Side-chain swaps in a minibinder against limonene-1,2-epoxide hydrolase

The target was limonene-1,2-epoxide hydrolase from Pseudomonadota: MSDTRFNQFKQLIAAWTRKDADAVLAMLHDDVVWHYAAAIAPPARGKAEARAFIERFGSTIAEVNWRIFAHAETADRLFVEGVDEYVTTDGVRVAAPYAGIIEYQGDKIIGWRDYLDRGTVDAIKAGKPYPAQVKELIDRPAA

The starting minibinder was: SFSAMDKLLSEFSEDQREEFKEVHKDFMKSLRELRKNGKLDKENAKKLAESYKSRLEKFGDKADAVYNFLKGDADFLLYY

Here is the predicted structure of the unmutated complex.
């Protein structure tokens, strides 16, 4: 079996990185449920709410450098471990380790859950030094 | 479009864009202070946005759009 789902997800990351919201949305199912901060925030449901999230993201975050360190897949699910790295519009760099699950129906994403530690993310956003155990997770080679 | 800010600002004059930059900068600074002090929650974010209503009067018929934009930023930062 190939890396079909990983390659599809990399194309989404590329579209996001070049700020092509229409290309990102074209990869989502009409009924997508997107937990962009799983267990922390209410999800974005459907393309209208997904578009609203993408546009709010783009108002706050100027650049992304999302990298995946490990992945595995079934026919309709992709599991990833990576880093949510970005630079805010006011120049602050954030790099937060995360794990994600992406569910597919056909070639469209119908479910998307990103799990991250809120305490770690909040400390990083407050400008605190990165703990050694966080650096160890984010300084790995990309897959 | 990839940015809700770009959509909002497309309808503004140059003077309104400059004023929005200052208002937005001050608002985001105040949100970061709430987070730093462990006080960023729904109630305090709403109170902060409401405290800006008089400053927004200089945007005239666009004041409500600016207010809703600030609320949207606060809601985004509560969770992201």
């Amino acid at each position: 079996m190939s890396d079909t789902r990983f390659n599809q997800f990399k194309q989404l990351i590329a579209a996001w990185t070049r700020k092509d919201a229409d290309a990102v949305l074209a990869m989502l199912h009409d009924d997508v449920v997107w937990h962009y901060a799983a267990a922390i925030a209410p999800p974005a449901r459907g393309k209208a709410e997904a578009r609203a999230f993408i546009e709010r993201f783009g108002s706050t975050i100027a650049e992304v450098n999302w990298r995946i360190f490990a992945h595995a897949e079934t026919a309709d699910r992709l599991f990833v471990e990576g880093v949510d790295e970005y630079v805010t519009t006011d120049g602050v760099r954030v790099a937060a380790p995360y794990a994600g699950i992406i569910e597919y129906q056909g070639d469209k994403i119908i479910g998307w859950r990103d799990y991250l530690d809120r305490g770690t993310v909040d400390a990083i956003k407050a400008g605190k030094p990165y703990p050694a155990q966080v650096k160890e997770l984010i300084d790995r080679p990309a897959a | 479009s990839f940015s809700a800010m770009d959509k909002l600002l497309s309808e503004f004059s140059e003077d309104q864009r400059e004023e929005f930059k200052e208002v937005h900068k001050d608002f985001m600074k105040s949100l970061r202070e709430l987070r730093k002090n462990g006080k960023l929650d729904k109630e305090n974010a709403k109170k902060l946005a409401e405290s800006y209503k008089s400053r927004l009067e200089k945007f005239g018929d666009k004041a409500d759009a600016v207010y809703n934009f600030l609320k949207g930023d606060a809601d985004f930062l509560l969770y992201y």

All structures and binding outcomes described here came from computation, and none was measured.

The first candidate changed binder alanine 4 to glutamate in helix 1 and leucine 78 to glutamine in helix 4. It scored below the starting design, which remained the template, the best design so far and the basis for further swaps. Ala4 had rested against target Glu55 and hydrogen-bonded through its backbone to Glu55 and Ser59. Glu4 held none of these contacts, perhaps because the two acids repelled each other. Gln78 kept the backbone bond to target Arg118.

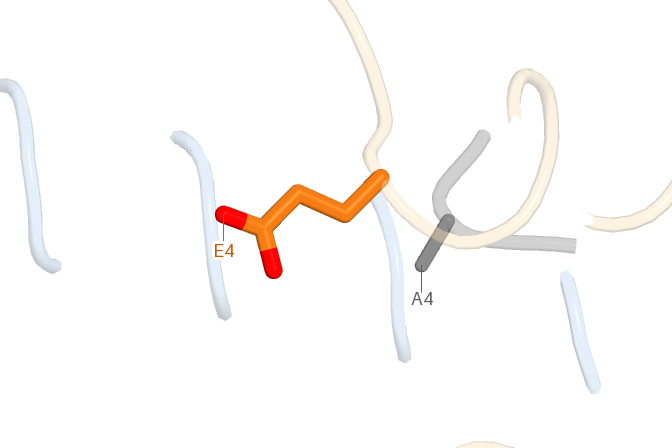
Alanine 4 to glutamate, with the old binder laid onto the new pose, the old side chain gray and the new orange; target residues, blue in other close-ups, are too distant to draw. Only one of the repeated predictions is pictured each time, with dashes for its possible hydrogen bonds; the discussion ignores those that don't recur across predictions.

Swapping alanine 4 to phenylalanine and, in helix 2, arginine 35 to glutamine was predicted to be harmless, and the template stayed. Phe4 lay across target Glu55 and Arg56, keeping the bond to Ser59 but not the one to Glu55. Gln35 still touched target Lys125 without bringing a like charge to it, although binder Arg32 now did. Gains and losses may have cancelled.

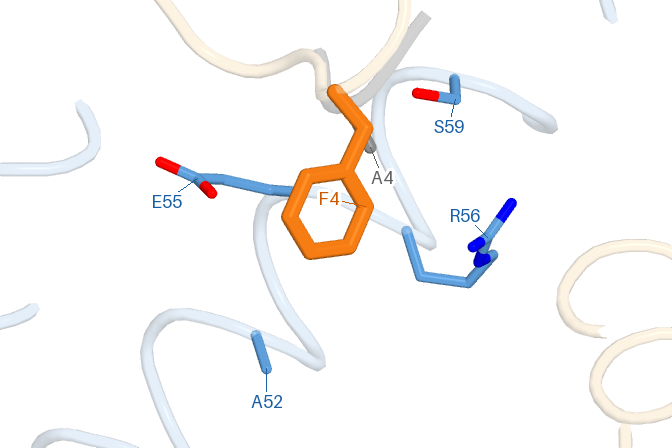
Alanine 4 to phenylalanine, with target Ala52, Glu55, Arg56 and Ser59.

With alanine 4 to glutamate and lysine 7 to arginine, both in helix 1, the binder was predicted to bind far more weakly. Glu4 formed a salt bridge with target Arg56, and Arg7 preserved the lysine's bridge to target Glu55. However, alanine's backbone bonds were gone, as was the packing of both positions against Glu55. Exposed charge pairs were apparently a poor substitute for that close fit.

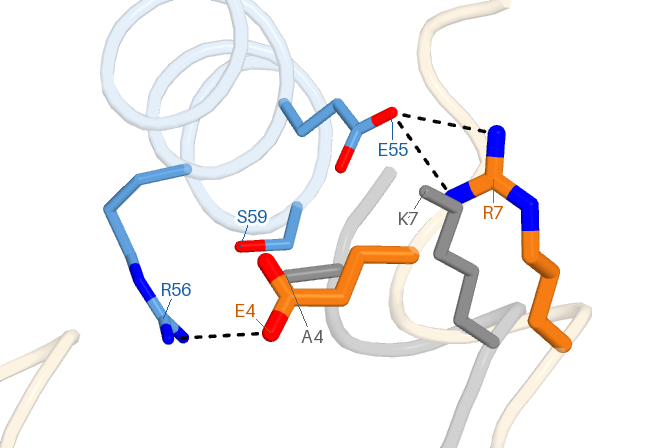
Alanine 4 to glutamate and lysine 7 to arginine, with target Glu55, Arg56 and Ser59.

Arginine 32 to asparagine in helix 2, paired with tyrosine 79 to leucine in helix 4, scored far below the template. Asn32 reduced a salt bridge with target Asp90 to a hydrogen bond. Tyr79 had covered target Ile40, Ala41 and Pro42, whereas Leu79 left the proline, reached Tyr36 and Ala37, and made a backbone bond to Arg118. Aromatic rings stack well on proline, so either the lost ring or the lost charge could have mattered.

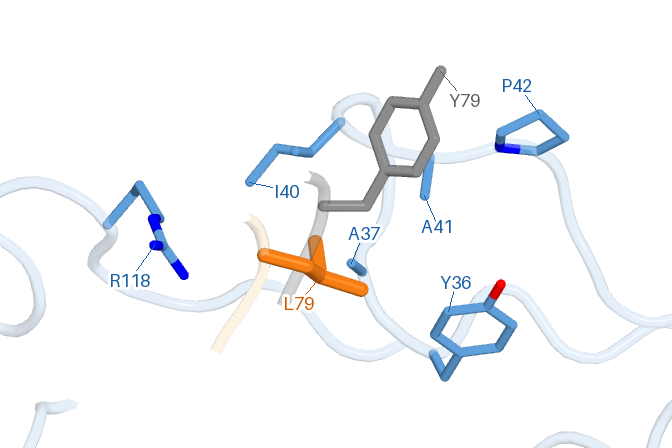
Tyrosine 79 to leucine, with target Tyr36, Ala37, Ile40, Ala41, Pro42 and Arg118.

The candidate carrying alanine 4 to glycine and arginine 32 to proline was inferior by the score. Gly4 only grazed target Glu55, binder Lys7 lost its bridge to that residue, and Pro32 offered nothing to target Asp90. Glycine and proline also tend to destabilize helices, which may have added to the cost.

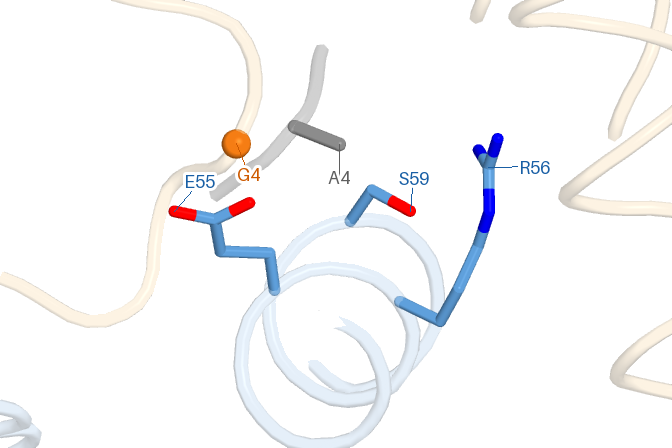
Alanine 4 to glycine, with target Glu55, Arg56 and Ser59.

Changing phenylalanine 2 to glutamine in the N-terminal loop and glycine 72 to glutamine in helix 4 was predicted to be very harmful. The binder could not be placed reliably, so only the old contacts offered a clue. Phe2 had nestled among target Trp16, Lys19, Ala21, Ile54 and Gly58, while Gly72 had just brushed target Arg56. A polar amide probably suited the ring's largely nonpolar site poorly, though bulk at 72 could also have interfered.

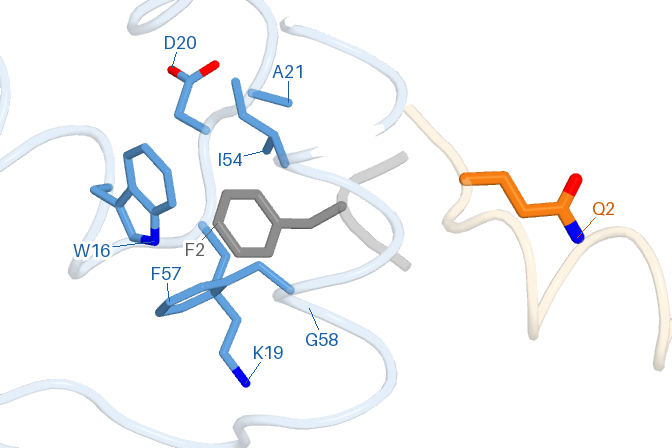
Phenylalanine 2 to glutamine, laid onto the earlier design's pose, with target Trp16, Lys19, Asp20, Ala21, Ile54, Phe57 and Gly58.

Lysine 7 to histidine, with phenylalanine 69 to lysine in helix 4, scored about level with the template and was not carried forward. His7 let go of target Glu55, and Lys69 exchanged phenylalanine's contacts with target Arg56 for a hydrogen bond to Ser59. Binder Asp73 also lost its salt bridge to Arg56. Neither that bridge nor the one from Lys7 seemed essential, although new contacts, including binder Leu77 against target Thr60, may have compensated.

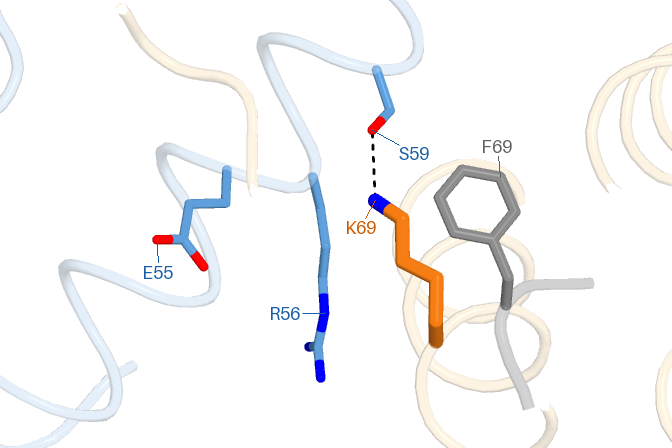
Phenylalanine 69 to lysine, with target Glu55, Arg56 and Ser59.

Next came serine 3 to methionine in the N-terminal loop and phenylalanine 76 to leucine in helix 4, a candidate far inferior by the score. No dependable model of the complex emerged. Ser3 had hydrogen-bonded to target Ser59, and Phe76 had spanned Phe53, Arg56, Phe57 and Thr60 along a target helix. Methionine lacks the hydroxyl and leucine the broad, flat face, so either swap might have been responsible.

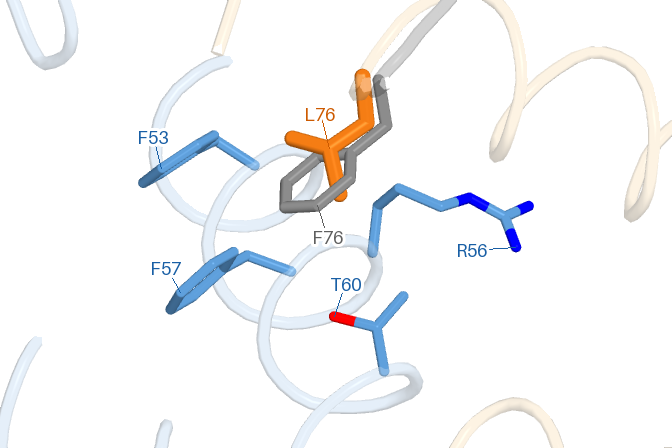
Phenylalanine 76 to leucine, with target Phe53, Arg56, Phe57 and Thr60.

A candidate combining glycine 72 to tyrosine with tyrosine 80 to phenylalanine, at the C-terminus, was predicted to bind much more weakly, and its position on the target was uncertain. Tyr80 had sat among target Phe53, Phe57, Ile61 and Tyr86 while hydrogen-bonding to Asp84. Removing its hydroxyl may have left that carboxylate without a partner, but the large ring introduced at 72 was also a suspect.

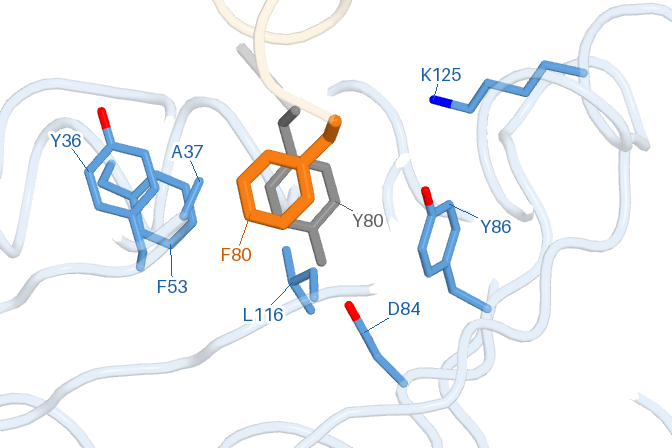
Tyrosine 80 to phenylalanine, with target Tyr36, Ala37, Phe53, Asp84, Tyr86, Leu116 and Lys125.

With phenylalanine 2 to tryptophan and, in helix 2, methionine 28 to leucine, the binder was predicted to bind more tightly and became the template. Trp2 kept all of phenylalanine's partners and added target Asp20 and Phe57, suggesting that the larger ring covered the site more fully. Leu28 lightly touched target Thr60, Thr89 and Asp90, where methionine had made no lasting contact. The two contributions could not be separated.

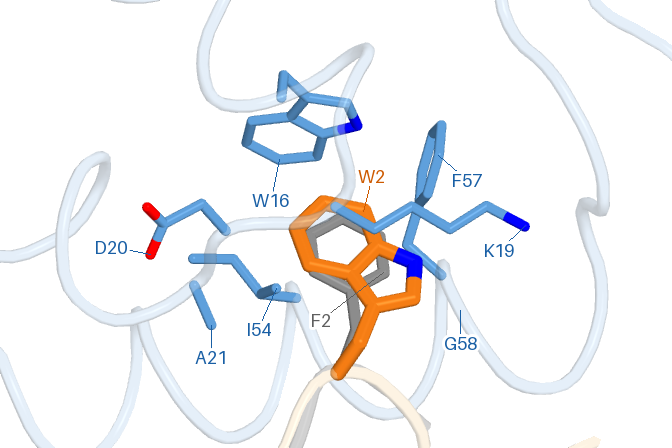
Phenylalanine 2 to tryptophan, with target Trp16, Lys19, Asp20, Ala21, Ile54, Phe57 and Gly58.

Tryptophan 2 to glutamate, together with leucine 78 to tyrosine, scored below this new template. Glu2 abandoned the patch around target Trp16 and scarcely reached Glu55, while binder Ala4 and Lys7 lost contacts nearby. Tyr78 retained the backbone bond to target Arg118. As with glutamine earlier, the likely problem was a polar side chain replacing a well-packed ring.

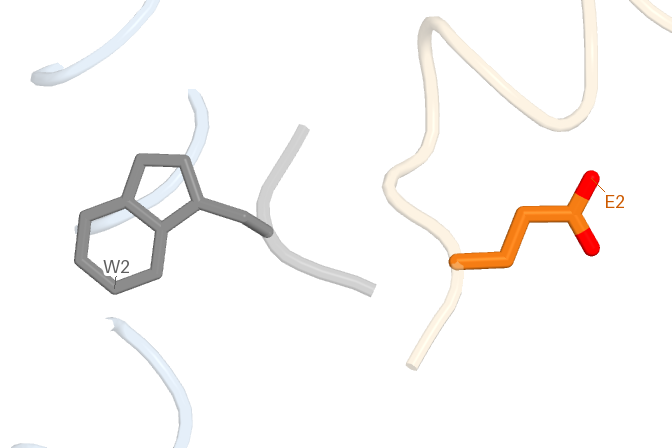
Tryptophan 2 to glutamate, with the old binder laid onto the new pose and no target residue near enough to draw.

Swapping phenylalanine 12 to leucine, in the loop after helix 1, and leucine 31 to methionine, in helix 2, was predicted to be helpful, and both entered the template. Neither position made steady contact with the target before or after. Elsewhere, binder Met5, Arg35 and Lys36 gained packing against target Ser59, Asp122 and Ala126, respectively, while Trp2 lost target Phe57. The binder may have repacked internally, but the contacts gave no direct explanation.

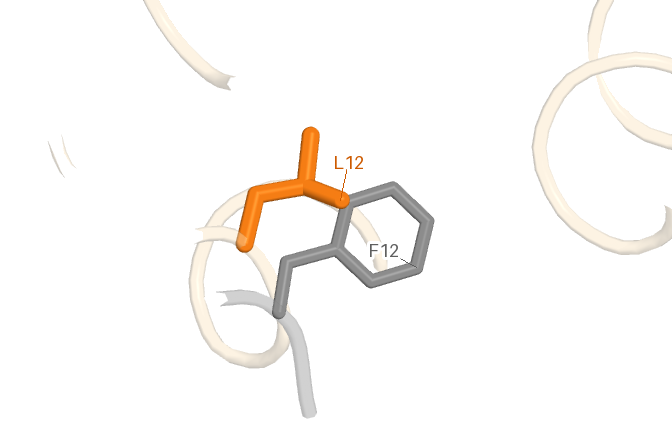
Phenylalanine 12 to leucine, with no target residue near enough to draw.

The candidate with methionine 5 to serine in helix 1 and aspartate 73 to isoleucine in helix 4 was superior by the score and took over as the template. Met5 had leaned on target Ser59, whereas Ser5 hydrogen-bonded to it through both backbone and hydroxyl. Ile73 gave up aspartate's salt bridge to target Arg56 and hydrogen bond to Ser59, and lay against Arg56 and Thr60, presumably on their nonpolar carbons. Binder Ala4 and His24 also gained bonds to Ser59, and Trp2 recovered target Phe57. Together the swaps seemed to seat the binder more snugly on this target helix.

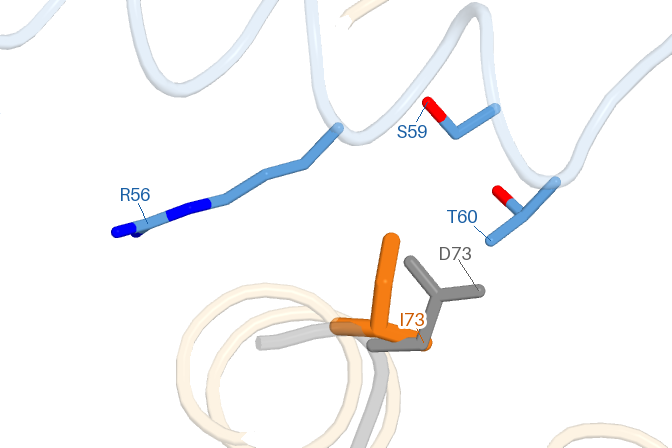
Aspartate 73 to isoleucine, with target Arg56, Ser59 and Thr60.

Serine 3 to histidine plus serine 5 to threonine was predicted to be very harmful. Ser3 had rested on target Gly58, but His3 only skimmed Glu55. Thr5 lost the bonds to target Ser59 despite having a hydroxyl, and binder Ala4 lost its backbone bonds too. Both swaps added bulk, which this closely fitted segment probably could not accommodate.

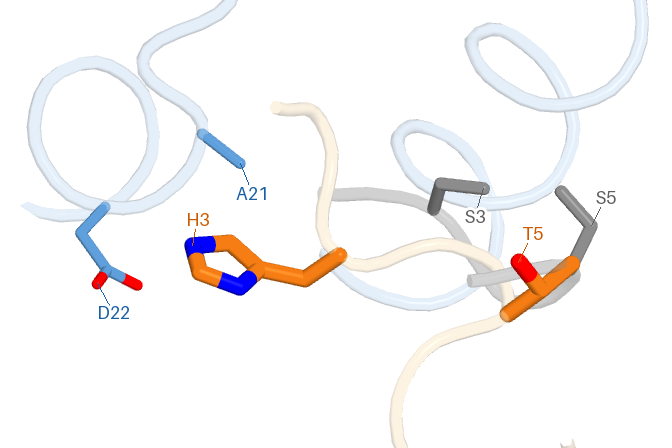
Serine 3 to histidine and serine 5 to threonine, with the old binder laid onto the new pose and target Ala21 and Asp22 drawn.

Changing alanine 4 to arginine and lysine 7 to histidine gave a candidate predicted to bind more weakly. Arg4 made a salt bridge with target Glu55 in place of alanine's packing and backbone bond there, and binder Ser5 came away from target Ser59. His7 lost only a marginal contact with Glu55 and had been tolerated earlier, so the long arginine was the likelier cause.

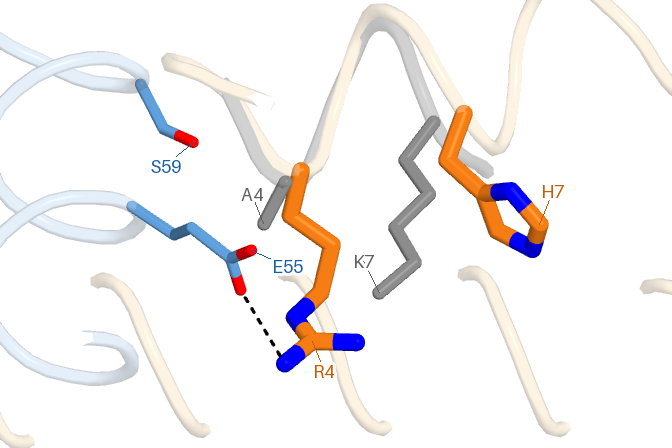
Alanine 4 to arginine and lysine 7 to histidine, with target Glu55 and Ser59.

In helix 4, phenylalanine 76 to tyrosine and tyrosine 79 to histidine together scored far below the template. Tyr76 held on to target Phe53 and Arg56 but lost Phe57, Thr60 and Ile61, as though its hydroxyl had turned the ring away from that nonpolar surface. The smaller, more polar His79 kept target Ala41 and Pro42 but lost Ile40.

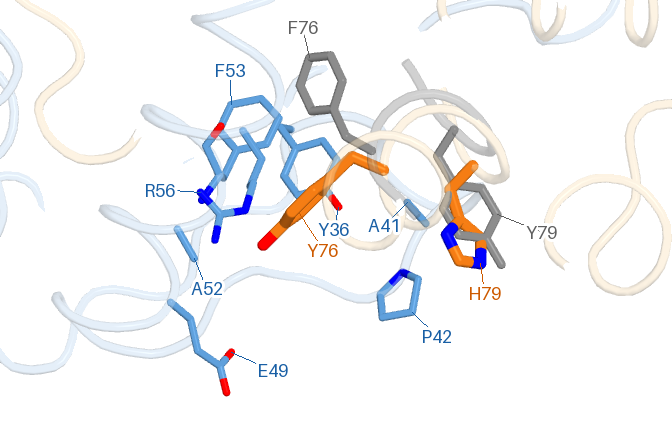
Phenylalanine 76 to tyrosine and tyrosine 79 to histidine, with target Tyr36, Ala41, Pro42, Glu49, Ala52, Phe53 and Arg56.

Glycine 72 to tyrosine, this time with tyrosine 79 to isoleucine, was far inferior by the score. Tyr72 pressed against target Arg56, which glycine had hardly reached. Ile79 gained a backbone bond to target Arg118 but kept only Ala41 of the ring's partners, and binder Ser5 lost its bonds to target Ser59. Poorer coverage at 79, wedging at 72, or both could have accounted for this.

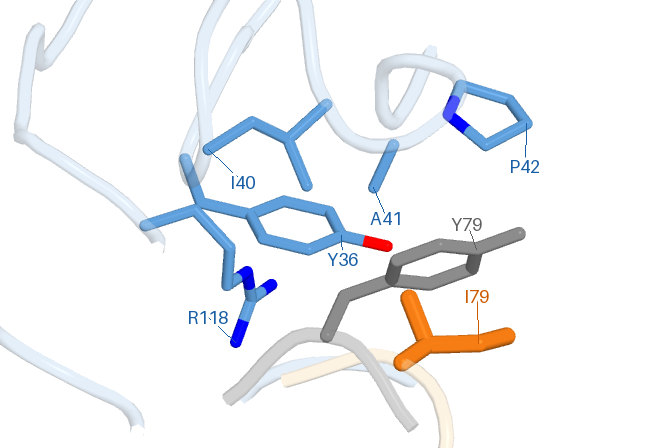
Tyrosine 79 to isoleucine, with target Tyr36, Ile40, Ala41, Pro42 and Arg118.

The best design overall carried phenylalanine 2 to tryptophan, methionine 5 to serine, phenylalanine 12 to leucine, methionine 28 to leucine, leucine 31 to methionine and aspartate 73 to isoleucine. It was predicted to bind far more tightly than the starting design, with a confidently modelled interface.

Its sequence was: SWSASDKLLSELSEDQREEFKEVHKDFLKSMRELRKNGKLDKENAKKLAESYKSRLEKFGDKADAVYNFLKGIADFLLYY

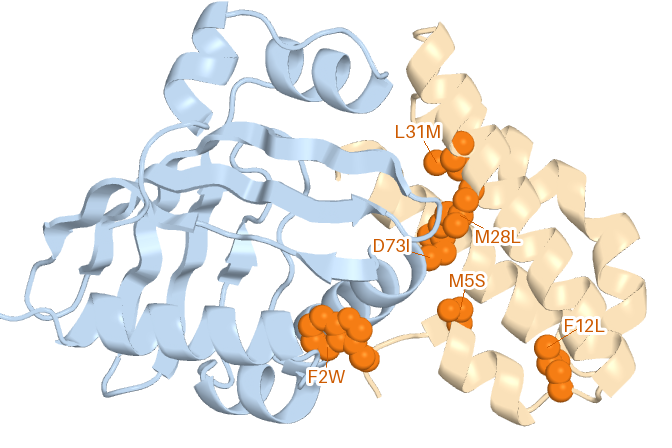
The whole final complex, with the target pale blue, the binder pale orange and side chains that differ from the start as orange spheres.

Against this target, the predictions favored aromatic anchors at both ends of the binder: tryptophan at 2 beside target Trp16 and Ile54, phenylalanine at 76 against target Phe53 and Phe57, tyrosine at 79 over the target's Ile40 to Pro42 loop, and tyrosine at 80 bonded to target Asp84. They also favored the binder's small Ser3, Ala4 and Ser5, which appeared to let its backbone bond to target Glu55 and Ser59. Binder Ile73 against target Arg56 and Thr60, and Arg32 paired with target Asp90, rounded out the main contacts, with possible indirect help from binder Leu12 and Met31.

The predictions disfavored candidates with polar residues at binder position 2, extra bulk at 3 or 72, threonine at 5, charge or glycine at 4, or replacements for Arg32 or the rings at 76, 79 and 80. Phenylalanine was tolerated at 4, so size alone did not seem to govern that position, and new salt bridges there brought no predicted benefit. Because every swap came with a partner, these single-position preferences remained inferences.